Editing a nanobody against an addiction module antitoxin

The target, an addiction module antitoxin from unclassified Acidobacteriota (possibly a single domain of it): MLLYEVRIAASADKELAGLPRMLRERIIEKFDEISKDPRGTDSKKLDDAIYRVRVGDYRIVYHVNDAKRIVLVTRIRHRREVYRRS

The starting nanobody: QVQLVETGGGLVQAGGSLRLSCAASGSLSSIKVMGWFRQAPGKEREFVATIDVEYGSPYYADSVKGRFTISRDNGKNMVYLQMHSLKPEDTAIYYCAAGRSLVVRLVGTFDYWGQGTQVTVSS

Structure prediction before any mutation:
């Protein structure tokens, strides 16, 4: 089986660390799924090599490098973050 | 439920070598990744090297590539970190860690930790 290495950008790591433990554990389980298949049925392509999945009310955005077999998670954002600014 | 015990730390001159060992015991069937993190005084715990339990694929921090080698003895549930060309910047407490996730370098995905072993590299 060819796995992708899931890496977390510093900003996403901070977002993850600030979440309740139960939600953080669910998100980490999603990272394992992404490691096995970064283009699974629950993924949405946002741009060239950029994808999103959802865990509860959170969206996880990641970049896929097939040549290096690396996935970089860049954002973990609550879907209501936009409304917070209005 | 998982116990990790480190040995092999100590004082060594710059340019020297050390070999760290980690003995794992307990309920190991759920462990997917094992390896080493380190923490220098006043700094955050950082990734050093880990190894995938099923496939044996090693992963290294850029700062240690070419100098450190991680290996695993499946029959004895042992993980080793062979360190060569040690630098004063390698001085830290080295922790053995084991995780139930396939994520290989994020501290927060490792569920079990040893007590740590001190490595001190003098100039």
């Amino acid at each position: 089986m060819l796995l992708y290495e899931v890496r977390i950008a510093a900003s996403a790591d901070k977002e993850l660390a600030g979440l309740p433990r139960m939600l953080r554990e669910r998100i980490i389980e999603k990272f394992d799924e992404i490691s096995k298949d970064p283009r699974g049925t629950d993924s949405k392509k946002l741009d060239d090599a950029i994808y999103r999945v959802r865990v509860g009310d959170y969206r996880i955005v990641y970049h896929v490098n097939d040549a290096k077999r690396i996935v970089l998670v860049t954002r973990i954002r609550h879907r209501r973050e936009v409304y917070r600014r209005s | 439920q998982v116990q990790l015990v480190e040995t092999g730390g100590g004082l060594v001159q710059a340019g020297g070598s050390l070999r760290l060992s980690c003995a794992a015991s307990g309920s190991l069937s759920s462990i997917k990744v094992m390896g080493w993190f380190r923490q220098a005084p006043g700094k955050e715990r950082e990734f050093v090297a880990t190894i995938d339990v099923e496939y044996g694929s090693p992963y290294y921090a850029d700062s240690v590539k070419g100098r450190f080698t991680i290996s695993r003895d499946n029959g004895k549930n042992m993980v080793y970190l062979q360190m060569h060309s040690l630098k004063p910047e390698d001085t830290a407490i080295y922790y053995c860690a084991a995780g139930r996730s396939l994520v290989v370098r994020l501290v927060g995905t490792f569920d079990y930790w040893g007590q740590g072993t001190q490595v001190t590299v003098s100039s």

The site spans a target strand carrying E5, V6, R7 and I8, the loop residue L3, and a helical face bearing I28, F31, D32 and K36. The nanobody meets it mainly through CDR3, its third binding loop, with help from K32 in CDR1, which forms a salt bridge with target D32, and Y59 in CDR2. Residues are numbered sequentially along each chain, not by an antibody convention.

All structures and changes in binding described here are computed, and none has been checked by measurement. Each step edits the nanobody and is compared with the best design so far, initially the starting sequence.

Step 1. The edit is V104→P, at a CDR3 valine that rests against target E5. The result is a poorer predicted binder and is set aside. The model cannot place it reliably, so its contacts are unknown. Proline restricts the backbone and has no amide hydrogen, which may disturb the way this stretch lies along the target strand.

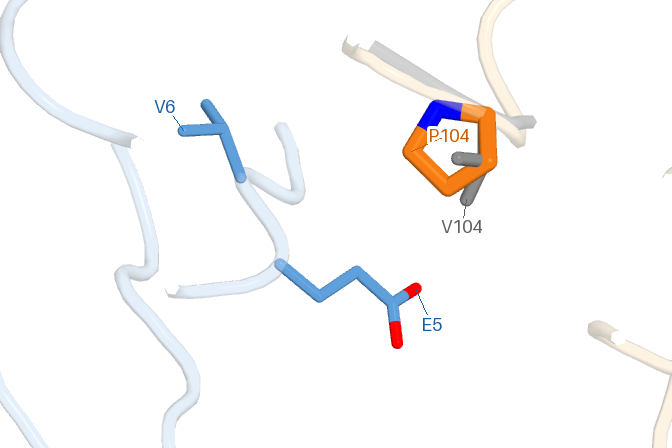
V104→P overlaid on the earlier design's pose near target E5 and V6, with the old side chain gray, the new one orange and target residues blue. Dashes in these pictures mark polar contacts in a single prediction; the text counts only contacts that most of the models share.

Step 2. V53→W puts a large aromatic ring in CDR2, where the valine has no consistent contact with the target. Predicted binding is about the same, and the edit is not kept. The tryptophan finds no steady partner either, so its extra surface probably has nothing to bury itself against.

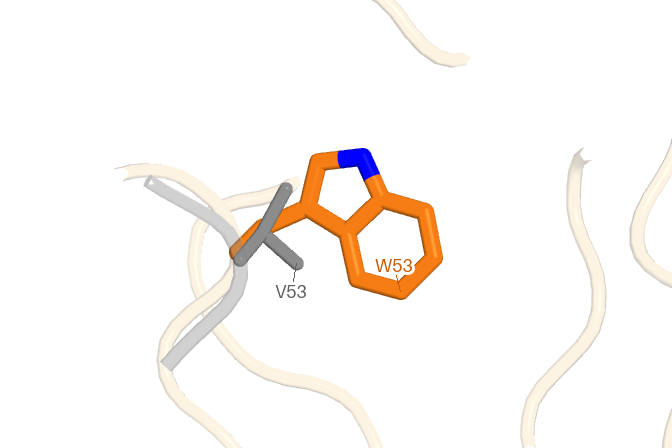
V53→W, with no target residue near enough to be drawn.

Step 3. L102→V shortens a CDR3 leucine that lies against target L3, D32 and K36 and hydrogen-bonds to D32 through the backbone. By the model, this variant is less likely to bind, and the leucine stays. No dependable pose emerges. Valine is hydrophobic too, but it branches close to the backbone and may lack the reach to span those neighbours.

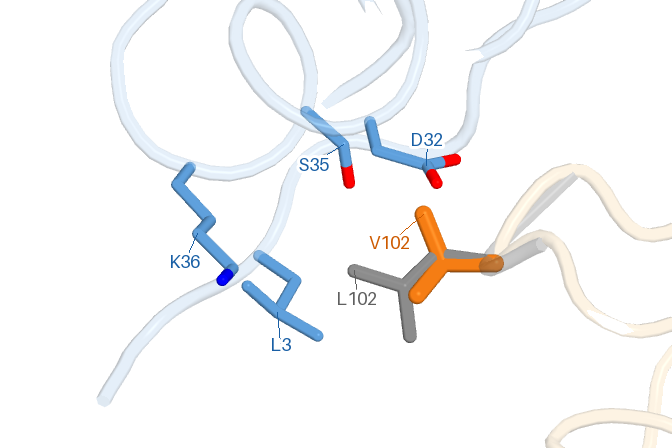
L102→V with target L3, D32, S35 and K36.

Step 4. R105→I replaces a CDR3 arginine that forms a salt bridge with target E5 and lies along target R7, despite their shared positive charge. This gives a poorer predicted binder, which is dropped. Its position on the target is uncertain. Isoleucine removes the like-charge pairing but also the salt bridge, and the bridge seems to matter more.

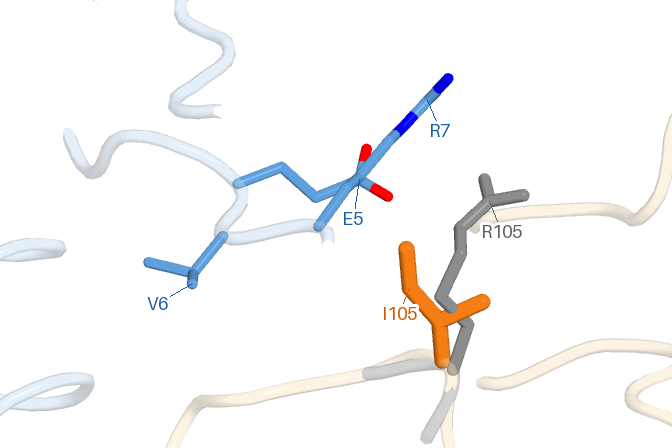
R105→I overlaid on the earlier design's pose, with target E5, V6 and R7.

Step 5. R105→G removes altogether the side chain that pairs with target E5 and touches R7. The model rates the variant less likely to bind, so arginine remains. There is no trustworthy complex to inspect, but glycine can supply neither charge nor side-chain packing, and it may also loosen the loop.

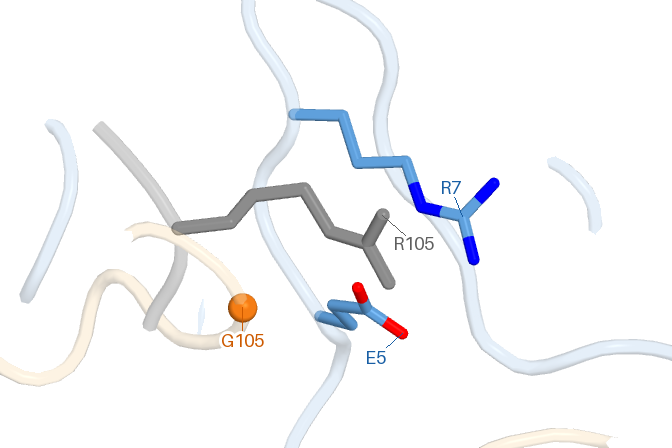
R105→G with target E5 and R7.

Step 6. L106→P changes the next CDR3 residue, a leucine in contact with target I8. The variant is a poorer predicted binder and goes no further. The model does not settle on a placement. The cause may be proline's constraint on the backbone, so this result says little about the value of the leucine side chain itself.

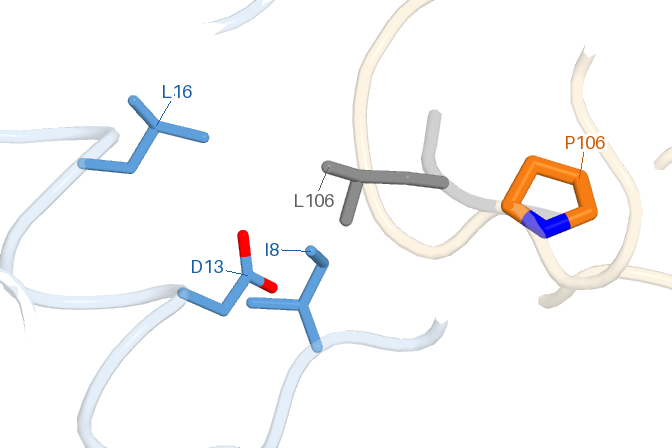
L106→P overlaid on the earlier design's pose, with target I8, D13 and L16.

Step 7. L102→R brings a positive charge to the position where leucine sits among target L3, D32 and K36. Binding is less likely, by the model, and the edit is discarded. The pose is unreliable. Although arginine could in principle pair with D32, it would also be near the positive K36 and the hydrophobic L3, surroundings that probably suit an uncharged group better.

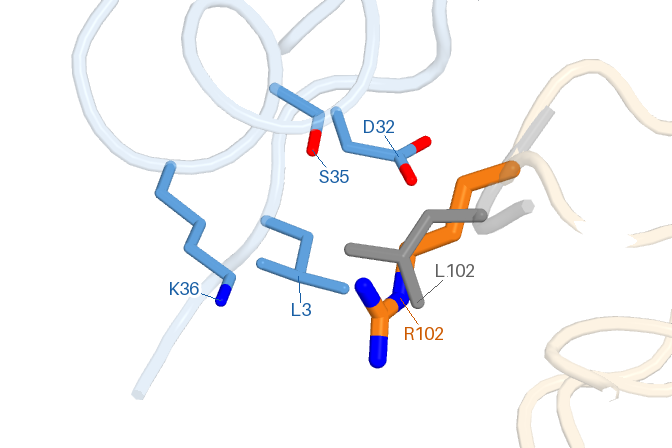
L102→R with target L3, D32, S35 and K36.

Step 8. V103→H alters the CDR3 valine that nestles against target V6 and F31. Out of this comes a poorer predicted binder, so valine is retained. No clear binding geometry is found. Histidine is larger and more polar, and it plausibly fits badly in this hydrophobic spot between strand and helix.

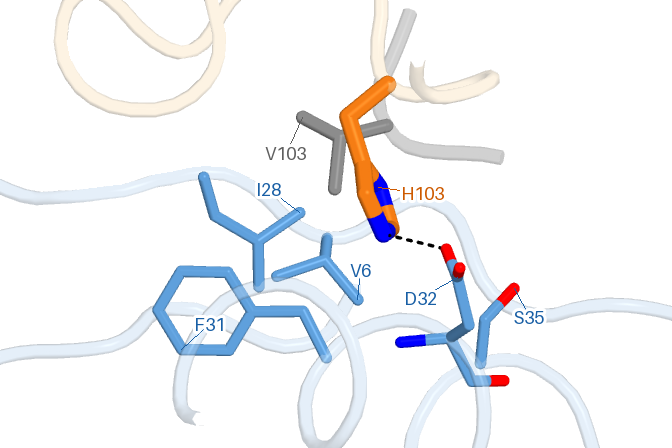
V103→H with target V6, I28, F31, D32 and S35.

Step 9. R105→S substitutes a small polar residue for the arginine beside target E5 and R7. The variant is less likely to bind, by the model, and is left behind. Its contacts cannot be read with confidence. Serine can form hydrogen bonds, but it is short and neutral, so polarity alone appears unable to replace a long, positive side chain.

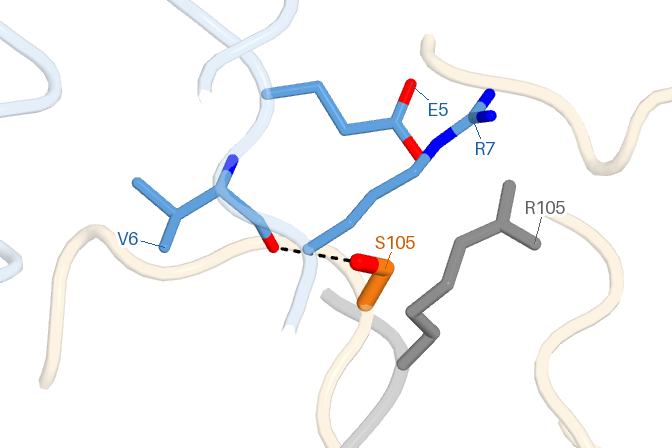
R105→S with target E5, V6 and R7.

Step 10. Three CDR3 edits arrive together: G99→S, G108→L and D111→N. Beforehand, G108 just grazes target I28, while G99 and D111 have no steady target contacts. The combination is a far better predicted binder and becomes the best design so far. L108 now lies against L16, A17 and R24 on the target's helices, S99 and N111 still find no steady partner, and the contact between nanobody V103 and target V6 is lost. Leucine covering a partly hydrophobic patch is the most visible explanation. The edits are not tested separately, however, and the other two could contribute through loop shape or charge.

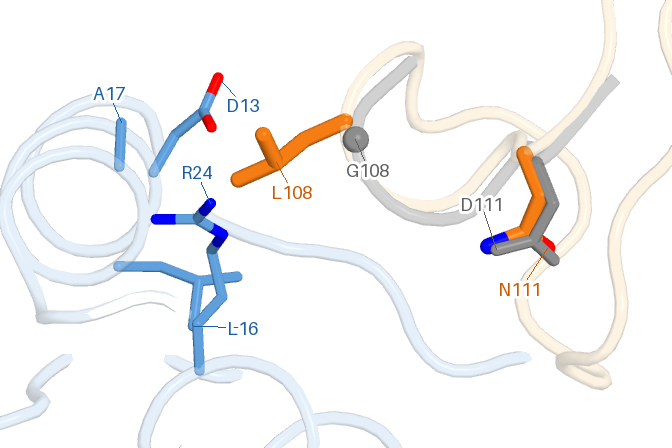
G108→L and D111→N with target D13, L16, A17 and R24.

Step 11. On this new background, R105→E reverses the charge of the residue that bridges to target E5 and lies beside R7. The model finds the variant far less likely to bind, and it is dropped. It has no reliable pose. Glutamate might complement R7, but it would face the negative E5. Taken with the isoleucine, glycine and serine variants, this suggests that pairing with E5 is the arginine's main contribution.

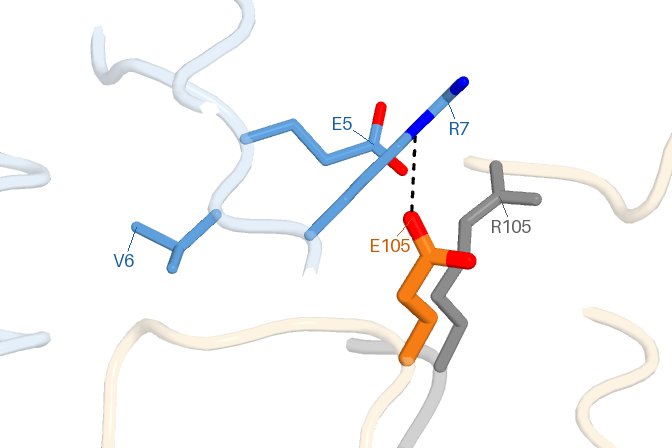
R105→E with target E5, V6 and R7.

Step 12. This step combines Y59→G, S101→E and L102→E. Y59 rests on target E5, S101 hydrogen-bonds to target D32, and L102 contacts L3, D32 and K36. Together they make a far poorer predicted binder, and none is kept. The model cannot position it with any certainty. Two new negative charges near D32 could be repelled, and glycine gives up the ring against E5, but the blame cannot be assigned to any one edit.

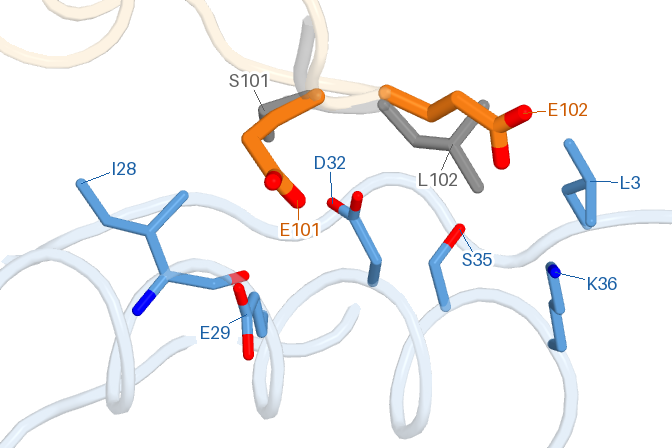
L102→E and S101→E overlaid on the earlier design's pose, with target L3, I28, E29, D32, S35 and K36.

Step 13. Y59→R exchanges the CDR2 tyrosine lying against target E5 for a positive residue. By the model, binding becomes far less likely, so tyrosine stays. No convincing complex forms in the prediction. Opposite charges might seem a natural match, but E5 already has nanobody R105 as a partner, and a flexible arginine may not reproduce the tyrosine's fit.

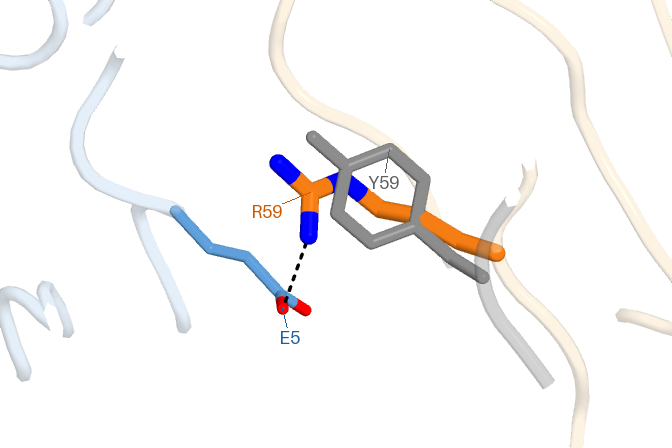
Y59→R with target E5.

Step 14. Y59→F keeps the ring that touches target E5 and removes only its hydroxyl. This is a far poorer predicted binder and is not carried forward. Its placement is again uncertain. The hydroxyl evidently matters to the model, perhaps through a polar interaction or by steadying nearby residues, though the tyrosine's modelled packing against E5 does not explain so large an effect.

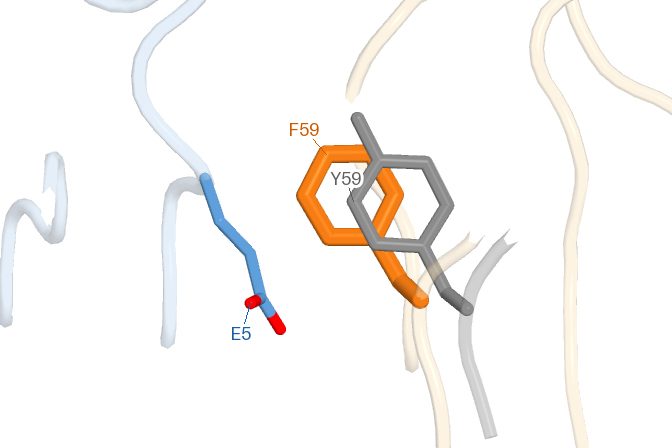
Y59→F with target E5.

Step 15. L106→S replaces the leucine against target I8 with a small polar residue. The variant is more likely to bind, by the model, and takes over as the best design so far. S106 only brushes I8, but its neighbours adjust: nanobody V103 regains target V6, and L108 picks up target D13 while losing R24. A smaller side chain may let the loop settle more comfortably. This also supports the idea that proline's trouble at this position lies in the backbone.

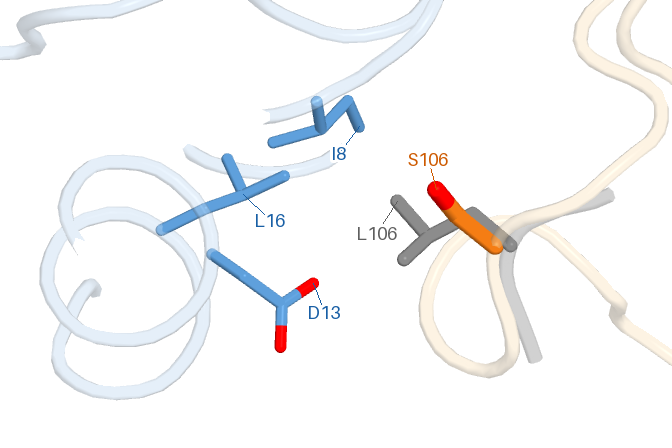
L106→S with target I8, D13 and L16.

Step 16. D52→L makes a CDR2 position hydrophobic, where the aspartate has no regular contact with the target. The change yields a better predicted binder, which is now the best design so far. L52 makes only glancing contact with target L3, but nanobody Y55 comes to rest against that same residue. The benefit may be partly indirect, with a nonpolar group in place of a charge helping CDR2 close around L3.

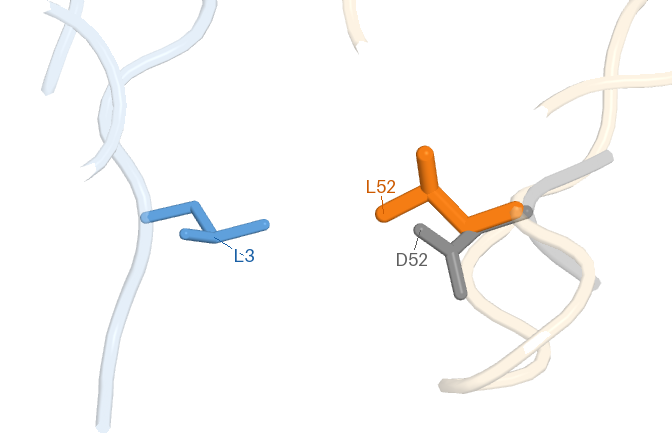
D52→L with target L3.

Step 17. Y59→K puts a lysine in place of the tyrosine that leans on target E5. The model judges it far less likely to bind, and the edit is rejected. Yet K59 does form a salt bridge with E5, which shows that an attractive-looking contact need not improve a design. Since arginine and phenylalanine also fare badly, the position seems to need tyrosine's ring and hydroxyl together.

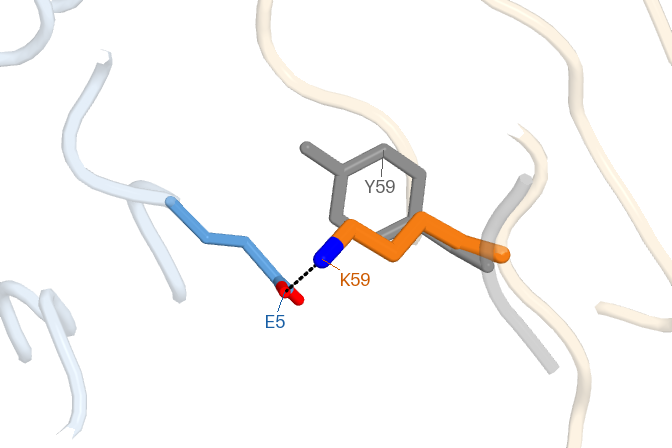
Y59→K with target E5.

Step 18. S106→D adds a negative charge where serine lightly touches target I8 and D13. The variant is about as likely to bind as before, by the model, and serine is kept. D106 makes fuller contact with I8 but sits near the similarly charged D13, so a small gain and a small penalty may cancel.

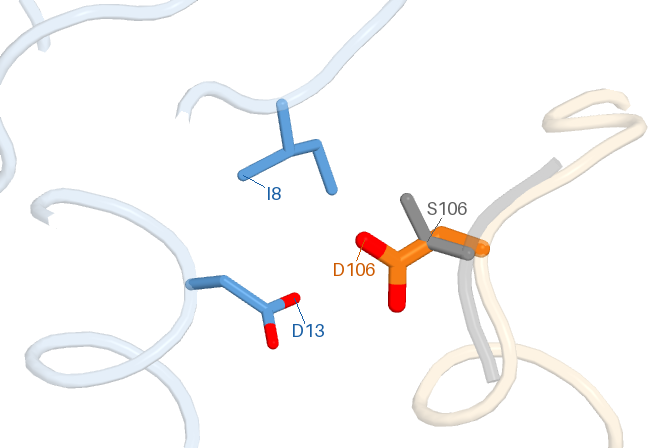
S106→D with target I8 and D13.

Step 19. P58→T in CDR2 comes with R100→K and L102→Y in CDR3. P58 has no steady target contact, R100 skims target E25 and D32, and L102 lies against L3, D32 and K36. The result is neither a better nor a poorer predicted binder, and the edits are not adopted. T58 still has no steady partner, K100 skims only D32, and the salt bridge from nanobody K32 to target D32 disappears. Y102 preserves the leucine's contacts, including the backbone hydrogen bond. A large uncharged residue therefore seems acceptable there, although effects within the trio could offset one another.

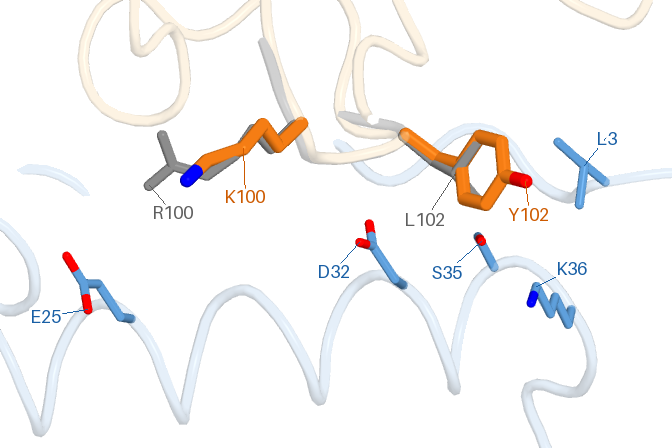
L102→Y and R100→K with target L3, E25, D32, S35 and K36.

The best design overall is the one from step 16, carrying D52→L, G99→S, L106→S, G108→L and D111→N. It is a far better predicted binder than the starting nanobody, and the model is confident of its interface, in which L108 again contacts target R24 along with L16 and A17.

The final sequence: QVQLVETGGGLVQAGGSLRLSCAASGSLSSIKVMGWFRQAPGKEREFVATILVEYGSPYYADSVKGRFTISRDNGKNMVYLQMHSLKPEDTAIYYCAASRSLVVRSVLTFNYWGQGTQVTVSS

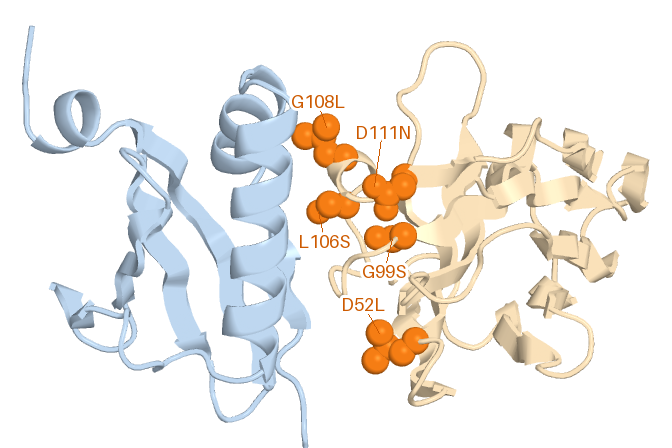
The whole final complex, with the target pale blue, the nanobody pale orange and the side chains that differ from the start as orange spheres.

For this target, the predictions favor a CDR3 that meets both the strand and the helices. Target E5 is central: it takes a long positive side chain at nanobody position 105, valine at 104 and, specifically, tyrosine at 59. Target V6 and F31 suit a compact hydrophobic residue at 103. Position 102, among target L3, D32 and K36, appears to need an uncharged side chain with at least leucine's reach. Nanobody S101 and K32 supply polar partners for target D32, and T109 covers target I28, though none of these three is tested alone.

Around that core, the predictions favor leucine at 108 against target L16, A17 and R24, with the caveat that it arrives alongside S99 and N111. They also favor a small residue such as serine at 106, and leucine at 52, with nanobody Y55 against target L3. They argue against proline at 104 or 106, histidine at 103, valine or a charged residue at 102, and every tested replacement of Y59 or R105. Extra bulk at 53, out of the target's reach, brings no predicted gain.